Client: One residue stands out on this face of the bacterial acyl carrier protein: a methionine, greasy and exposed, in a ring of acidic side chains. A nanobody is modelled against it. Here are the two chains, each numbered sequentially from its first residue.
Target, acyl carrier protein: MADFEKIKSIIVEQLGVDESEVNIDAHFINDLGADSLDTVELVMALEEEFGVEISDEIAEKIQTVGDVIKHIDSLKQ
Starting nanobody: QVQLVESGGGLVQAGGSLRLSCAASGRTFSIALMAWFRQAPGKEREFVAAVNWSGRAVYADSVKGRFTISRDNAKNTVFLQMNSLKPEDTAVYYCAASLEVVRVRRPETYDYWGQGTQVTVSS

Co-folded model of the target and the binder:
């Protein structure tokens, strides 16, 4: 299982949002104010933190906080 | 610590190409992110491109499609392939390295800097 609290910490740091805004259903662009470059930077940070390579195909599917948790859990298997 | 040494700058005509190199030495295993910035006379240092260890890259809009950043992890070297150069690309280009992947486009993120290499694009 992915560490939700660690993922939340990364999102807060990268996007400059309040922790209370970061929930499973939150959309990075629509709810958290990310632009397209922010999402690329977020993927870069996730790869570094979890030691995984996130394919471009998976990165394109990441739109919500829940998407990150799901795909990071899958890559750590 | 980490030392960065840039090379590959020079004078080129508009429409031409250059490839910049930046060799890292020292405690390179701790580097999470490498980037290129540039500074034209009288202007602030500007983000150009960054790459993480897996080769994922982000580019400033002004260079997207013309510049390619890449990394050779075995040699601890990062490259910037610059194609279709324009006079407005004229600047000193700086290599930078960070121990963290946080706010990639901000120069304050980067812990180590090279001394810069001049790129001049003539019309």
């Amino acid at each position: 299982m992915a560490d939700f609290e660690k993922i939340k910490s990364i999102i807060v740091e990268q996007l400059g949002v309040d922790e209370s805004e970061v929930n499973i259903d939150a959309h990075f662009i629509n709810d958290l104010g990310a632009d397209s470059l922010d999402t690329v930077e977020l993927v870069m940070a996730l790869e570094e933190e979890f030691g995984v390579e996130i394919s471009d195909e998976i990165a394109e599917k990441i739109q919500t906080v829940g998407d990150v948790i799901k795909h990071i859990d899958s890559l750590k298997q | 610590q980490v030392q960065l040494v840039e090379s590959g700058g020079g004078l080129v005509q508009a429409g031409g190409s250059l490839r910049l190199s930046c060799a890292a030495s020292g405690r390179t295993f701790s580097i999470a992110l490498m980037a290129w910035f540039r500074q034209a006379p009288g202007k602030e240092r500007e983000f150009v491109a960054a790459v993480n260890w897996s080769g994922r890259a982000v580019y400033a809009d002004s260079v997207k499609g013309r510049f390619t950043i890449s990394r050779d992890n075995a040699k601890n070297t990062v490259f910037l392939q610059m194609n279709s150069l324009k006079p407005e690309d004229t600047a000193v280009y700086y290599c930078a390295a960070s121990l963290e992947v946080v706010r990639v486009r901000r120069p304050e993120t980067y812990d180590y800097w090279g001394q810069g290499t001049q790129v001049t694009v003539s019309s």

Consultant: The methionine is the target's Met44. Around it lie Glu41, Glu47 and Glu48, with Glu13, Asp35, Asp38 and Asp56 further out. In the starting design, the binder's Val58 and Val101 rest against Met44, while its Arg56 and Arg105 form salt bridges with the surrounding acids. All the structures are models, and whether a change helps or hurts binding is likewise a computed prediction that no experiment has confirmed.

Client: The first candidate is S54W + Y59T, both in CDR2. Ser54 hydrogen-bonds to the target's Glu47 and touches Glu53; Tyr59 only grazes Leu37. What does the model say?

Consultant: This candidate is a better predicted binder than the start, so both mutations are carried forward. Trp54 now covers Glu47, Glu48, Gly51, Val52 and Glu53, while Thr59 still just grazes Leu37. The likely reason is size: a broad aromatic ring covers more of this loop than a serine can, though the pair is tested together.

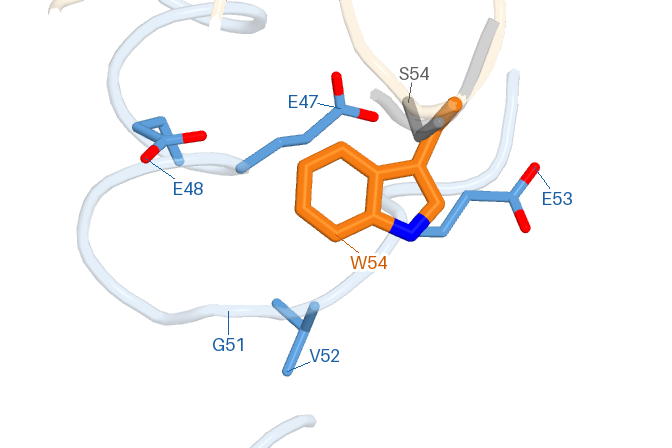
S54W in close-up, with the old side chain in gray, the new one in orange and the target's Glu47, Glu48, Gly51, Val52 and Glu53 in blue. Dashes in these pictures mark polar contacts in a single prediction; the text goes by what most predictions agree on, which may be fewer bonds.

Client: Next is A50W + V102H. Ala50, in CDR2, lightly touches Met44, and Val102, in CDR3, sits against Glu13. How does that pair fare?

Consultant: It scores far below the incumbent, which stays unchanged. The model can no longer place the nanobody with confidence, so there are no new contacts to interpret. Tryptophan may simply be too large for the spot alanine fills beside Met44, but V102H could share the blame.

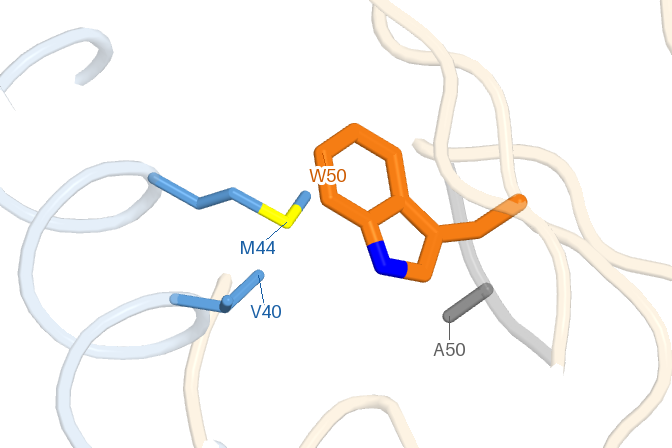
A50W in close-up, with the target's Val40 and Met44.

Client: Then V51D + R103K. Val51 is a CDR2 residue that brushes Met44. Arg103, in CDR3, uses its side chain to hydrogen-bond to the backbone of Glu13. Does the model accept the swap?

Consultant: The combination is predicted to be strongly damaging, and the incumbent stands. Again no reliable docked arrangement emerges. Asp51 would bring a negative charge to a greasy contact on an acidic surface, a plausible cause. R103K keeps the positive charge, but its own effect can't be separated out.

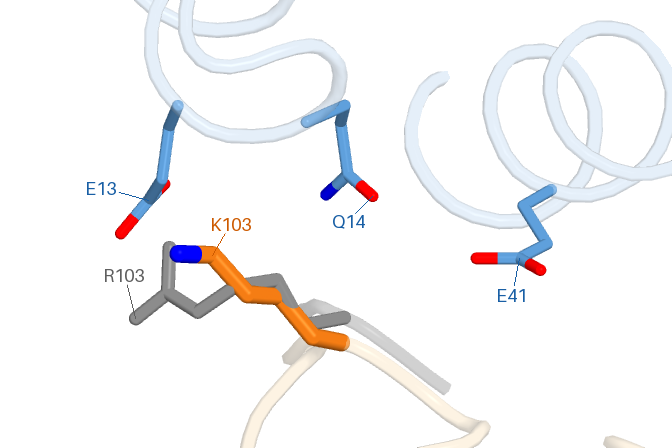
R103K in close-up, laid onto the earlier design's pose, with the target's Glu13, Gln14 and Glu41.

Client: The following candidate is A50R + A57G, both in CDR2. Ala50 still touches Met44 lightly, and Ala57 grazes Val40. An arginine near so many acids: what is the prediction?

Consultant: By the model, it is much less likely to bind, and the incumbent remains. The binding pose is lost here too. Arginine has the charge this surface generally favors, so bulk at position 50 is the likelier difficulty, as it may be with tryptophan. A57G clouds the reading.

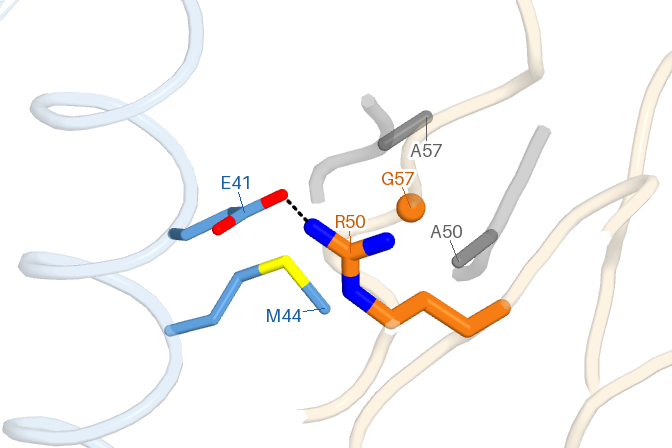
A50R and A57G in close-up, with the target's Glu41 and Met44.

Client: Now a triple: A57D + S98A + E100R. Ala57 grazes Val40. Ser98 and Glu100, both in CDR3, have no lasting contact with the target, although Glu100 starts out near Glu13, negative beside negative. Where does this land?

Consultant: The triple scores above the incumbent and replaces it, with all three mutations kept. Arg100 forms a salt bridge with Glu13. Asp57 grazes Val40 as alanine did, Ala98 touches nothing on the target, and Val58 loses its contact with Met44. Opposite charges at position 100 offer the clearest explanation, though the three changes are not tested apart.

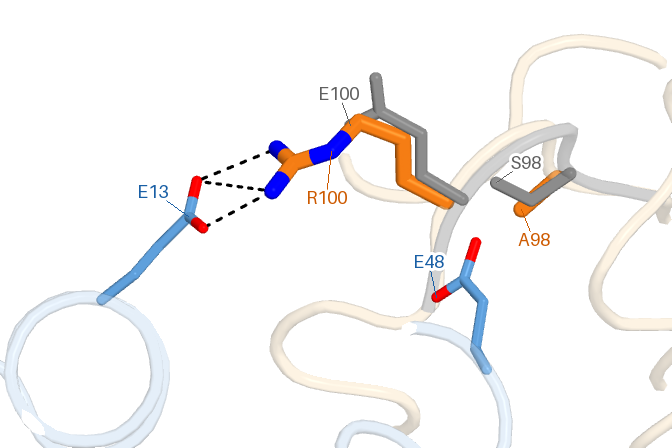
E100R and S98A in close-up, with the target's Glu13 and Glu48.

Client: W53T + V101S comes next. Trp53, in CDR2, has no lasting contact in the incumbent. Val101, in CDR3, lies against Met44, Ala45 and Glu48, and its backbone hydrogen-bonds to Gln14 and Glu48. What happens when both become small and polar?

Consultant: The model expects this to help, and the two mutations join the incumbent. Thr53 hydrogen-bonds to Glu48 through both backbone and side chain. Ser101 keeps its backbone bond to Gln14 and its contact with Glu48, but gives up Met44 and Ala45. Nearby, Asn52 gains a bond to Met44's backbone, and Trp54 one to Glu47's. Small polar side chains plausibly suit this acidic patch; which of the two matters more is open.

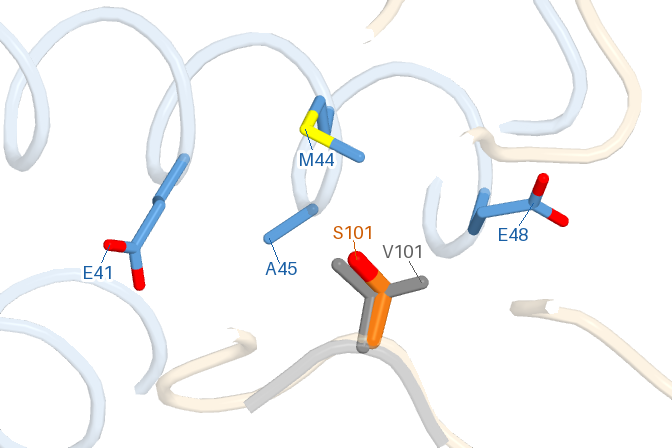
V101S in close-up, with the target's Glu41, Met44, Ala45 and Glu48.

Client: A50R returns, this time as A50R + W54F. Ala50 brushes Met44. Trp54 lies over Glu47, Gly51, Val52 and Glu53, and its side chain bonds to Glu47's backbone. Is phenylalanine an acceptable stand-in?

Consultant: This candidate can't answer that. It is a far poorer predicted binder, so the incumbent is untouched, and the model finds no dependable pose. A50R is present in two such failures with different partners, which makes it the stronger suspect. Phenylalanine is aromatic too, but it lacks tryptophan's polar ring nitrogen, so W54F may also cost something.

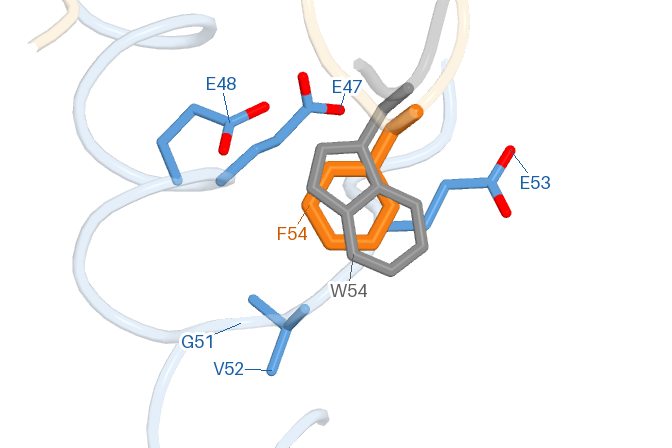
W54F in close-up, with the target's Glu47, Glu48, Gly51, Val52 and Glu53.

Client: Staying in CDR3, S101D + V102I. Ser101 contacts Glu48 and bonds to Gln14 through its backbone; Val102 lies against Glu13. What is the verdict?

Consultant: Binding is expected to be hurt badly, and the incumbent holds. This time there is a pose to inspect. Asp101 reaches Met44, Ala45 and Glu48, but loses the backbone bond to Gln14 and sets its negative charge close to that of Glu48. Ile102 still covers Glu13 and adds Gln14. Charge repulsion at position 101 is the natural suspect, pending evidence on V102I without it.

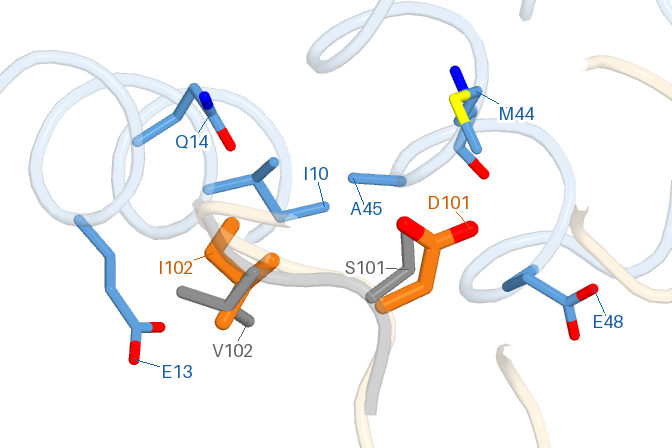
S101D and V102I in close-up, with the target's Ile10, Glu13, Gln14, Met44, Ala45 and Glu48.

Client: The next candidate alters three contact residues: R56D + V104L + R105K. Arg56, in CDR2, bridges Glu47 and Asp56, bonds to Ile54's backbone and covers Val40, Val43 and Met44. In CDR3, Val104 contacts Glu41 and bonds to it through its backbone, and Arg105 bridges Asp35, Asp38 and Glu41 while touching Leu37. How does it score?

Consultant: Far below the incumbent, which is kept. No trustworthy pose survives. R56D is the most drastic change on paper, since it swaps a positive charge for a negative one amid acids. V104L and R105K are milder in size and charge, but nothing here clears them.

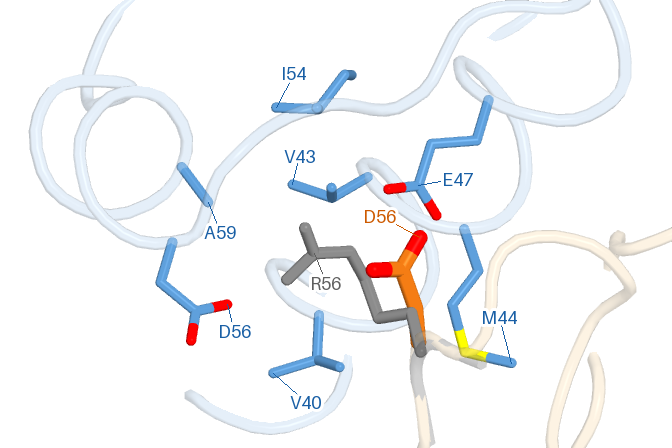
R56D in close-up, laid onto the earlier design's pose, with the target's Val40, Val43, Met44, Glu47, Ile54, Asp56 and Ala59.

Client: W54S + R100E puts back two starting residues. Trp54 spans Glu47 and the Gly51 to Glu53 stretch, and Arg100 now bridges both Glu13 and Glu49. What is the effect?

Consultant: The candidate is less likely to bind, by the model, though the drop is smaller than in the failures so far. The incumbent stays. Ser54 retains only a hydrogen bond to Glu47 and contact with Glu53, and Glu100 makes no lasting contact. Less surface covered and a lost charge pairing would both fit, and the two can't be weighed separately.

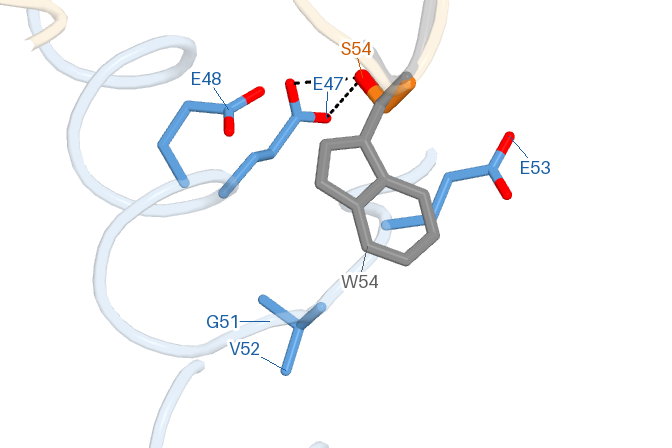
W54S in close-up, with the target's Glu47, Glu48, Gly51, Val52 and Glu53.

Client: D57S + T59Y also stays within CDR2. Asp57 grazes Val40 and Met44; Thr59 grazes Leu37. Do these edge positions matter?

Consultant: Apparently little. The pair is predicted to be tolerated, level with the incumbent, so neither mutation is adopted. Ser57 still grazes Val40, and Tyr59 still grazes Leu37. Such slight contacts before and after fit a neutral result. Since tyrosine at 59 costs nothing visible here, S54W looks the likelier source of the gain it shared with Y59T.

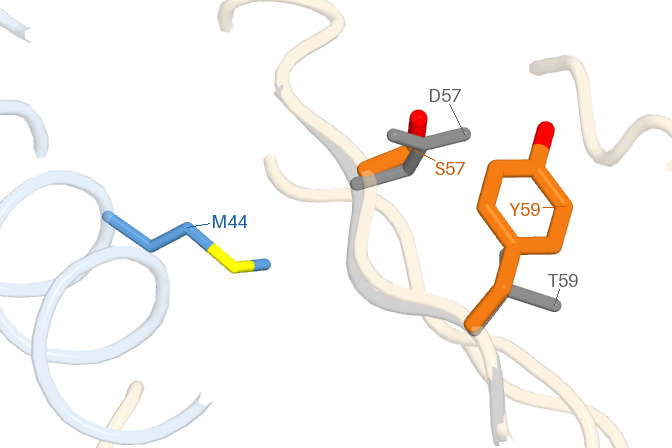
D57S and T59Y in close-up, with the target's Met44.

Client: Consider L33I + T109S. Leu33, in CDR1, lightly touches Met44, and Thr109, in CDR3, doesn't reach the target. What does the model make of such conservative changes?

Consultant: They are predicted to be advantageous together, and both enter the incumbent. Yet Ile33 touches Met44 as lightly as leucine did, and Ser109 remains out of reach. The one gain is elsewhere, where Ser101 now meets Ala45. The contacts don't really explain the improvement.

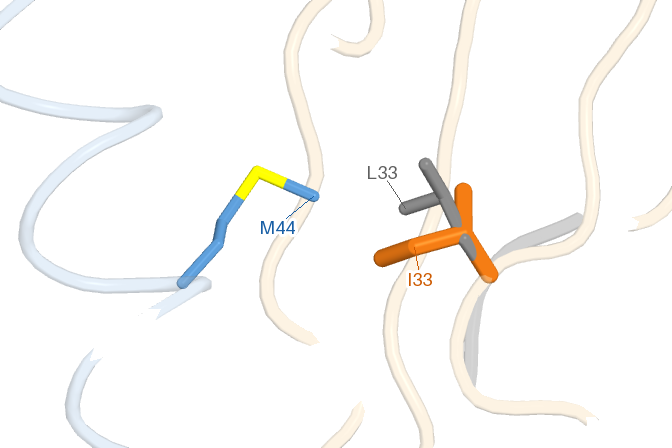
L33I in close-up, with the target's Met44.

Client: V102I reappears, now as T59R + V102I. Thr59 has no lasting contact at this point, and Val102 sits against Glu13. Does either change move the prediction?

Consultant: Not noticeably: the candidate ranks level with the incumbent, which is retained. Arg59 grazes Leu37, and Ile102 lightly touches Glu13 and Gln14. Valine and isoleucine are both greasy and similar in size, which fits the neutral result. It also shifts suspicion for the earlier S101D + V102I failure towards the aspartate.

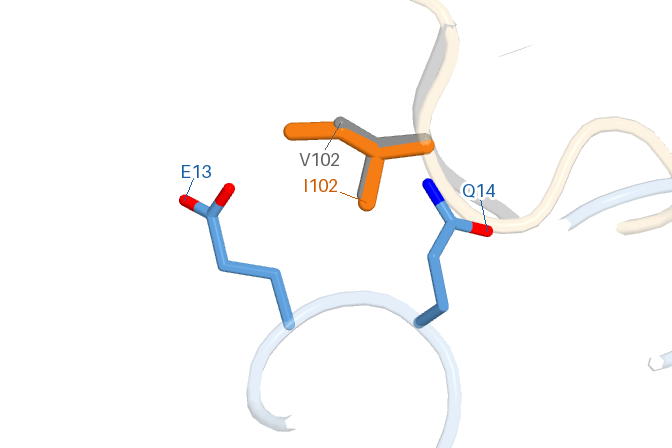
V102I in close-up, with the target's Glu13 and Gln14.

Client: What if CDR1 joins in, as I33V + T59R + V102I? Ile33 brushes Met44, Thr59 is free of the target, and Val102 covers Glu13.

Consultant: The triple is about as good a predicted binder as the incumbent, so nothing changes hands. Val33 loses the light touch on Met44, Arg59 grazes Leu37, and Ile102 holds its place on Glu13. A contact that slight may have little to lose.

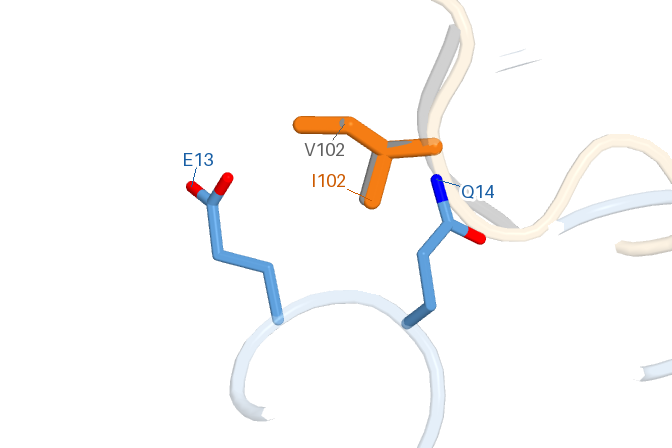
V102I in close-up, from the candidate with I33V and T59R, with the target's Glu13 and Gln14.

Client: And without the arginine, I33V + V102I? The old contacts are the same: Ile33 on Met44, lightly, and Val102 on Glu13.

Consultant: The prediction is again neutral, and the incumbent carries on. Val33 stands clear of the target and Ile102 rests on Glu13. With or without T59R the result is the same, so arginine at 59 seems to add little, in keeping with its faint contact.

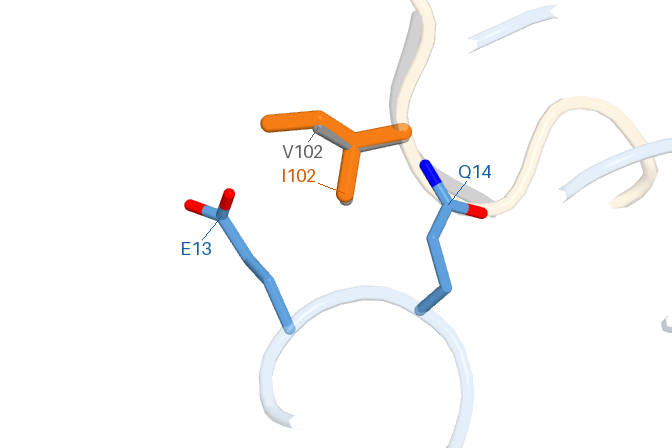
V102I in close-up, from the candidate with I33V, with the target's Glu13 and Gln14.

Client: F29S + T59R + V102I brings in a new CDR1 position. Phe29 has no lasting contact with the target, nor does Thr59, while Val102 lies on Glu13. Is the phenylalanine needed?

Consultant: Not detectably, in this setting. The candidate matches the incumbent without displacing it. Ser29 is as remote from the target as Phe29, Arg59 grazes Leu37, and Ile102 stays on Glu13. Distance from the interface would account for the neutral result at 29.

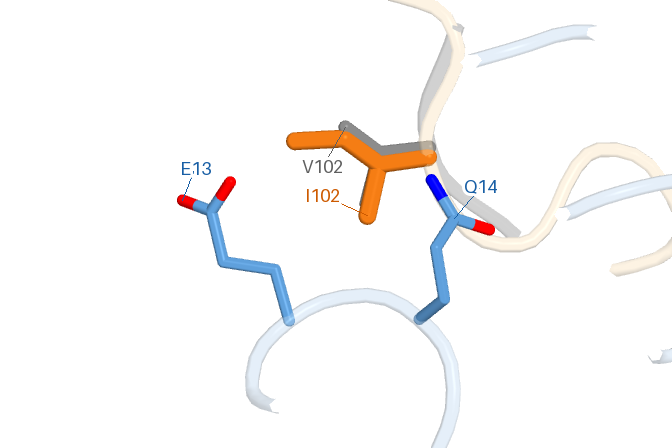
V102I in close-up, from the candidate with F29S and T59R, with the target's Glu13 and Gln14.

Client: Then N52K + R100Y. Asn52, in CDR2, bonds to Glu47 and to Met44's backbone and touches Glu48. Arg100 bridges Glu13 and Glu49. Lysine adds one positive charge while tyrosine removes another. What is the outcome?

Consultant: The model predicts severe damage, and the incumbent remains in place. No convincing pose is left. Asn52 is small and makes specific polar contacts that a longer, charged lysine may not reproduce, and R100Y gives up a charge that faces two acids. Either could be responsible.

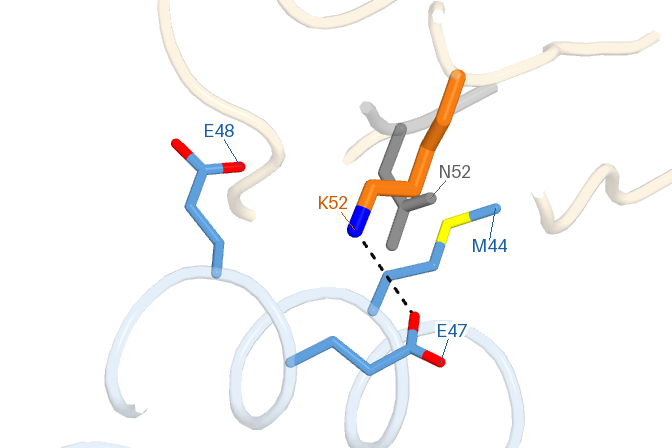
N52K in close-up, with the target's Met44, Glu47 and Glu48.

Client: So which design stands at the end?

Consultant: The incumbent from L33I + T109S is the overall best, and is predicted to bind far better than the start. It carries L33I, W53T, S54W, A57D, Y59T, S98A, E100R, V101S and T109S.
Final nanobody: QVQLVESGGGLVQAGGSLRLSCAASGRTFSIAIMAWFRQAPGKEREFVAAVNTWGRDVTADSVKGRFTISRDNAKNTVFLQMNSLKPEDTAVYYCAAALRSVRVRRPESYDYWGQGTQVTVSS

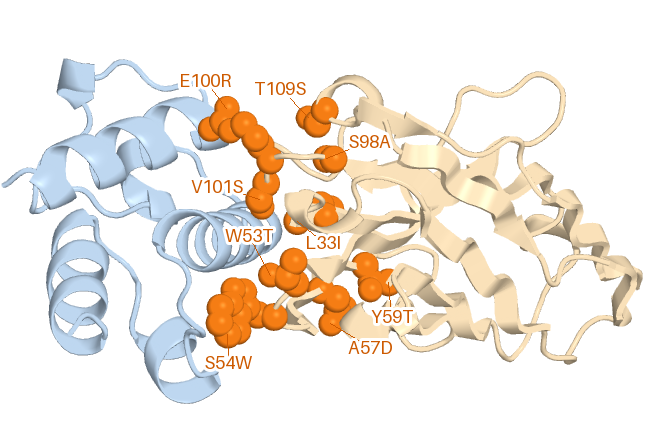
The whole final complex, with the target in pale blue, the binder in pale orange and the side chains that differ from the start as orange spheres.

Client: What does this target want from a binder?

Consultant: The predictions favor positive charge facing its acids, at three places above all. Arg56 meets Glu47 and Asp56, Arg105 meets Asp35, Asp38 and Glu41, and Arg100 meets Glu13 and Glu49. Every candidate that removes one of these arginines scores lower, though always with other changes alongside.

Position 54 favors a broad aromatic, and tryptophan is the best supported; phenylalanine is unresolved. Beside it, Asn52 and Thr53 supply small polar groups for Glu47 and Glu48. Val58 offers a greasy surface to Leu37 and Met44, and position 102 accepts valine or isoleucine against Glu13. Serine serves well at 101.

As for what to avoid, position 50 seems to need a small residue: both tryptophan and arginine coincide with collapse, whatever their partners. New negative charges in close contact are risky, with aspartate at 101 the clearest case and at 51 and 56 probable ones. At the edge, Asp57 is tolerated, so the warning is about closely packed positions. Residues 57 and 59 have room to vary, and 33 accepts isoleucine or valine, so those are places to adjust other properties with less predicted risk to binding.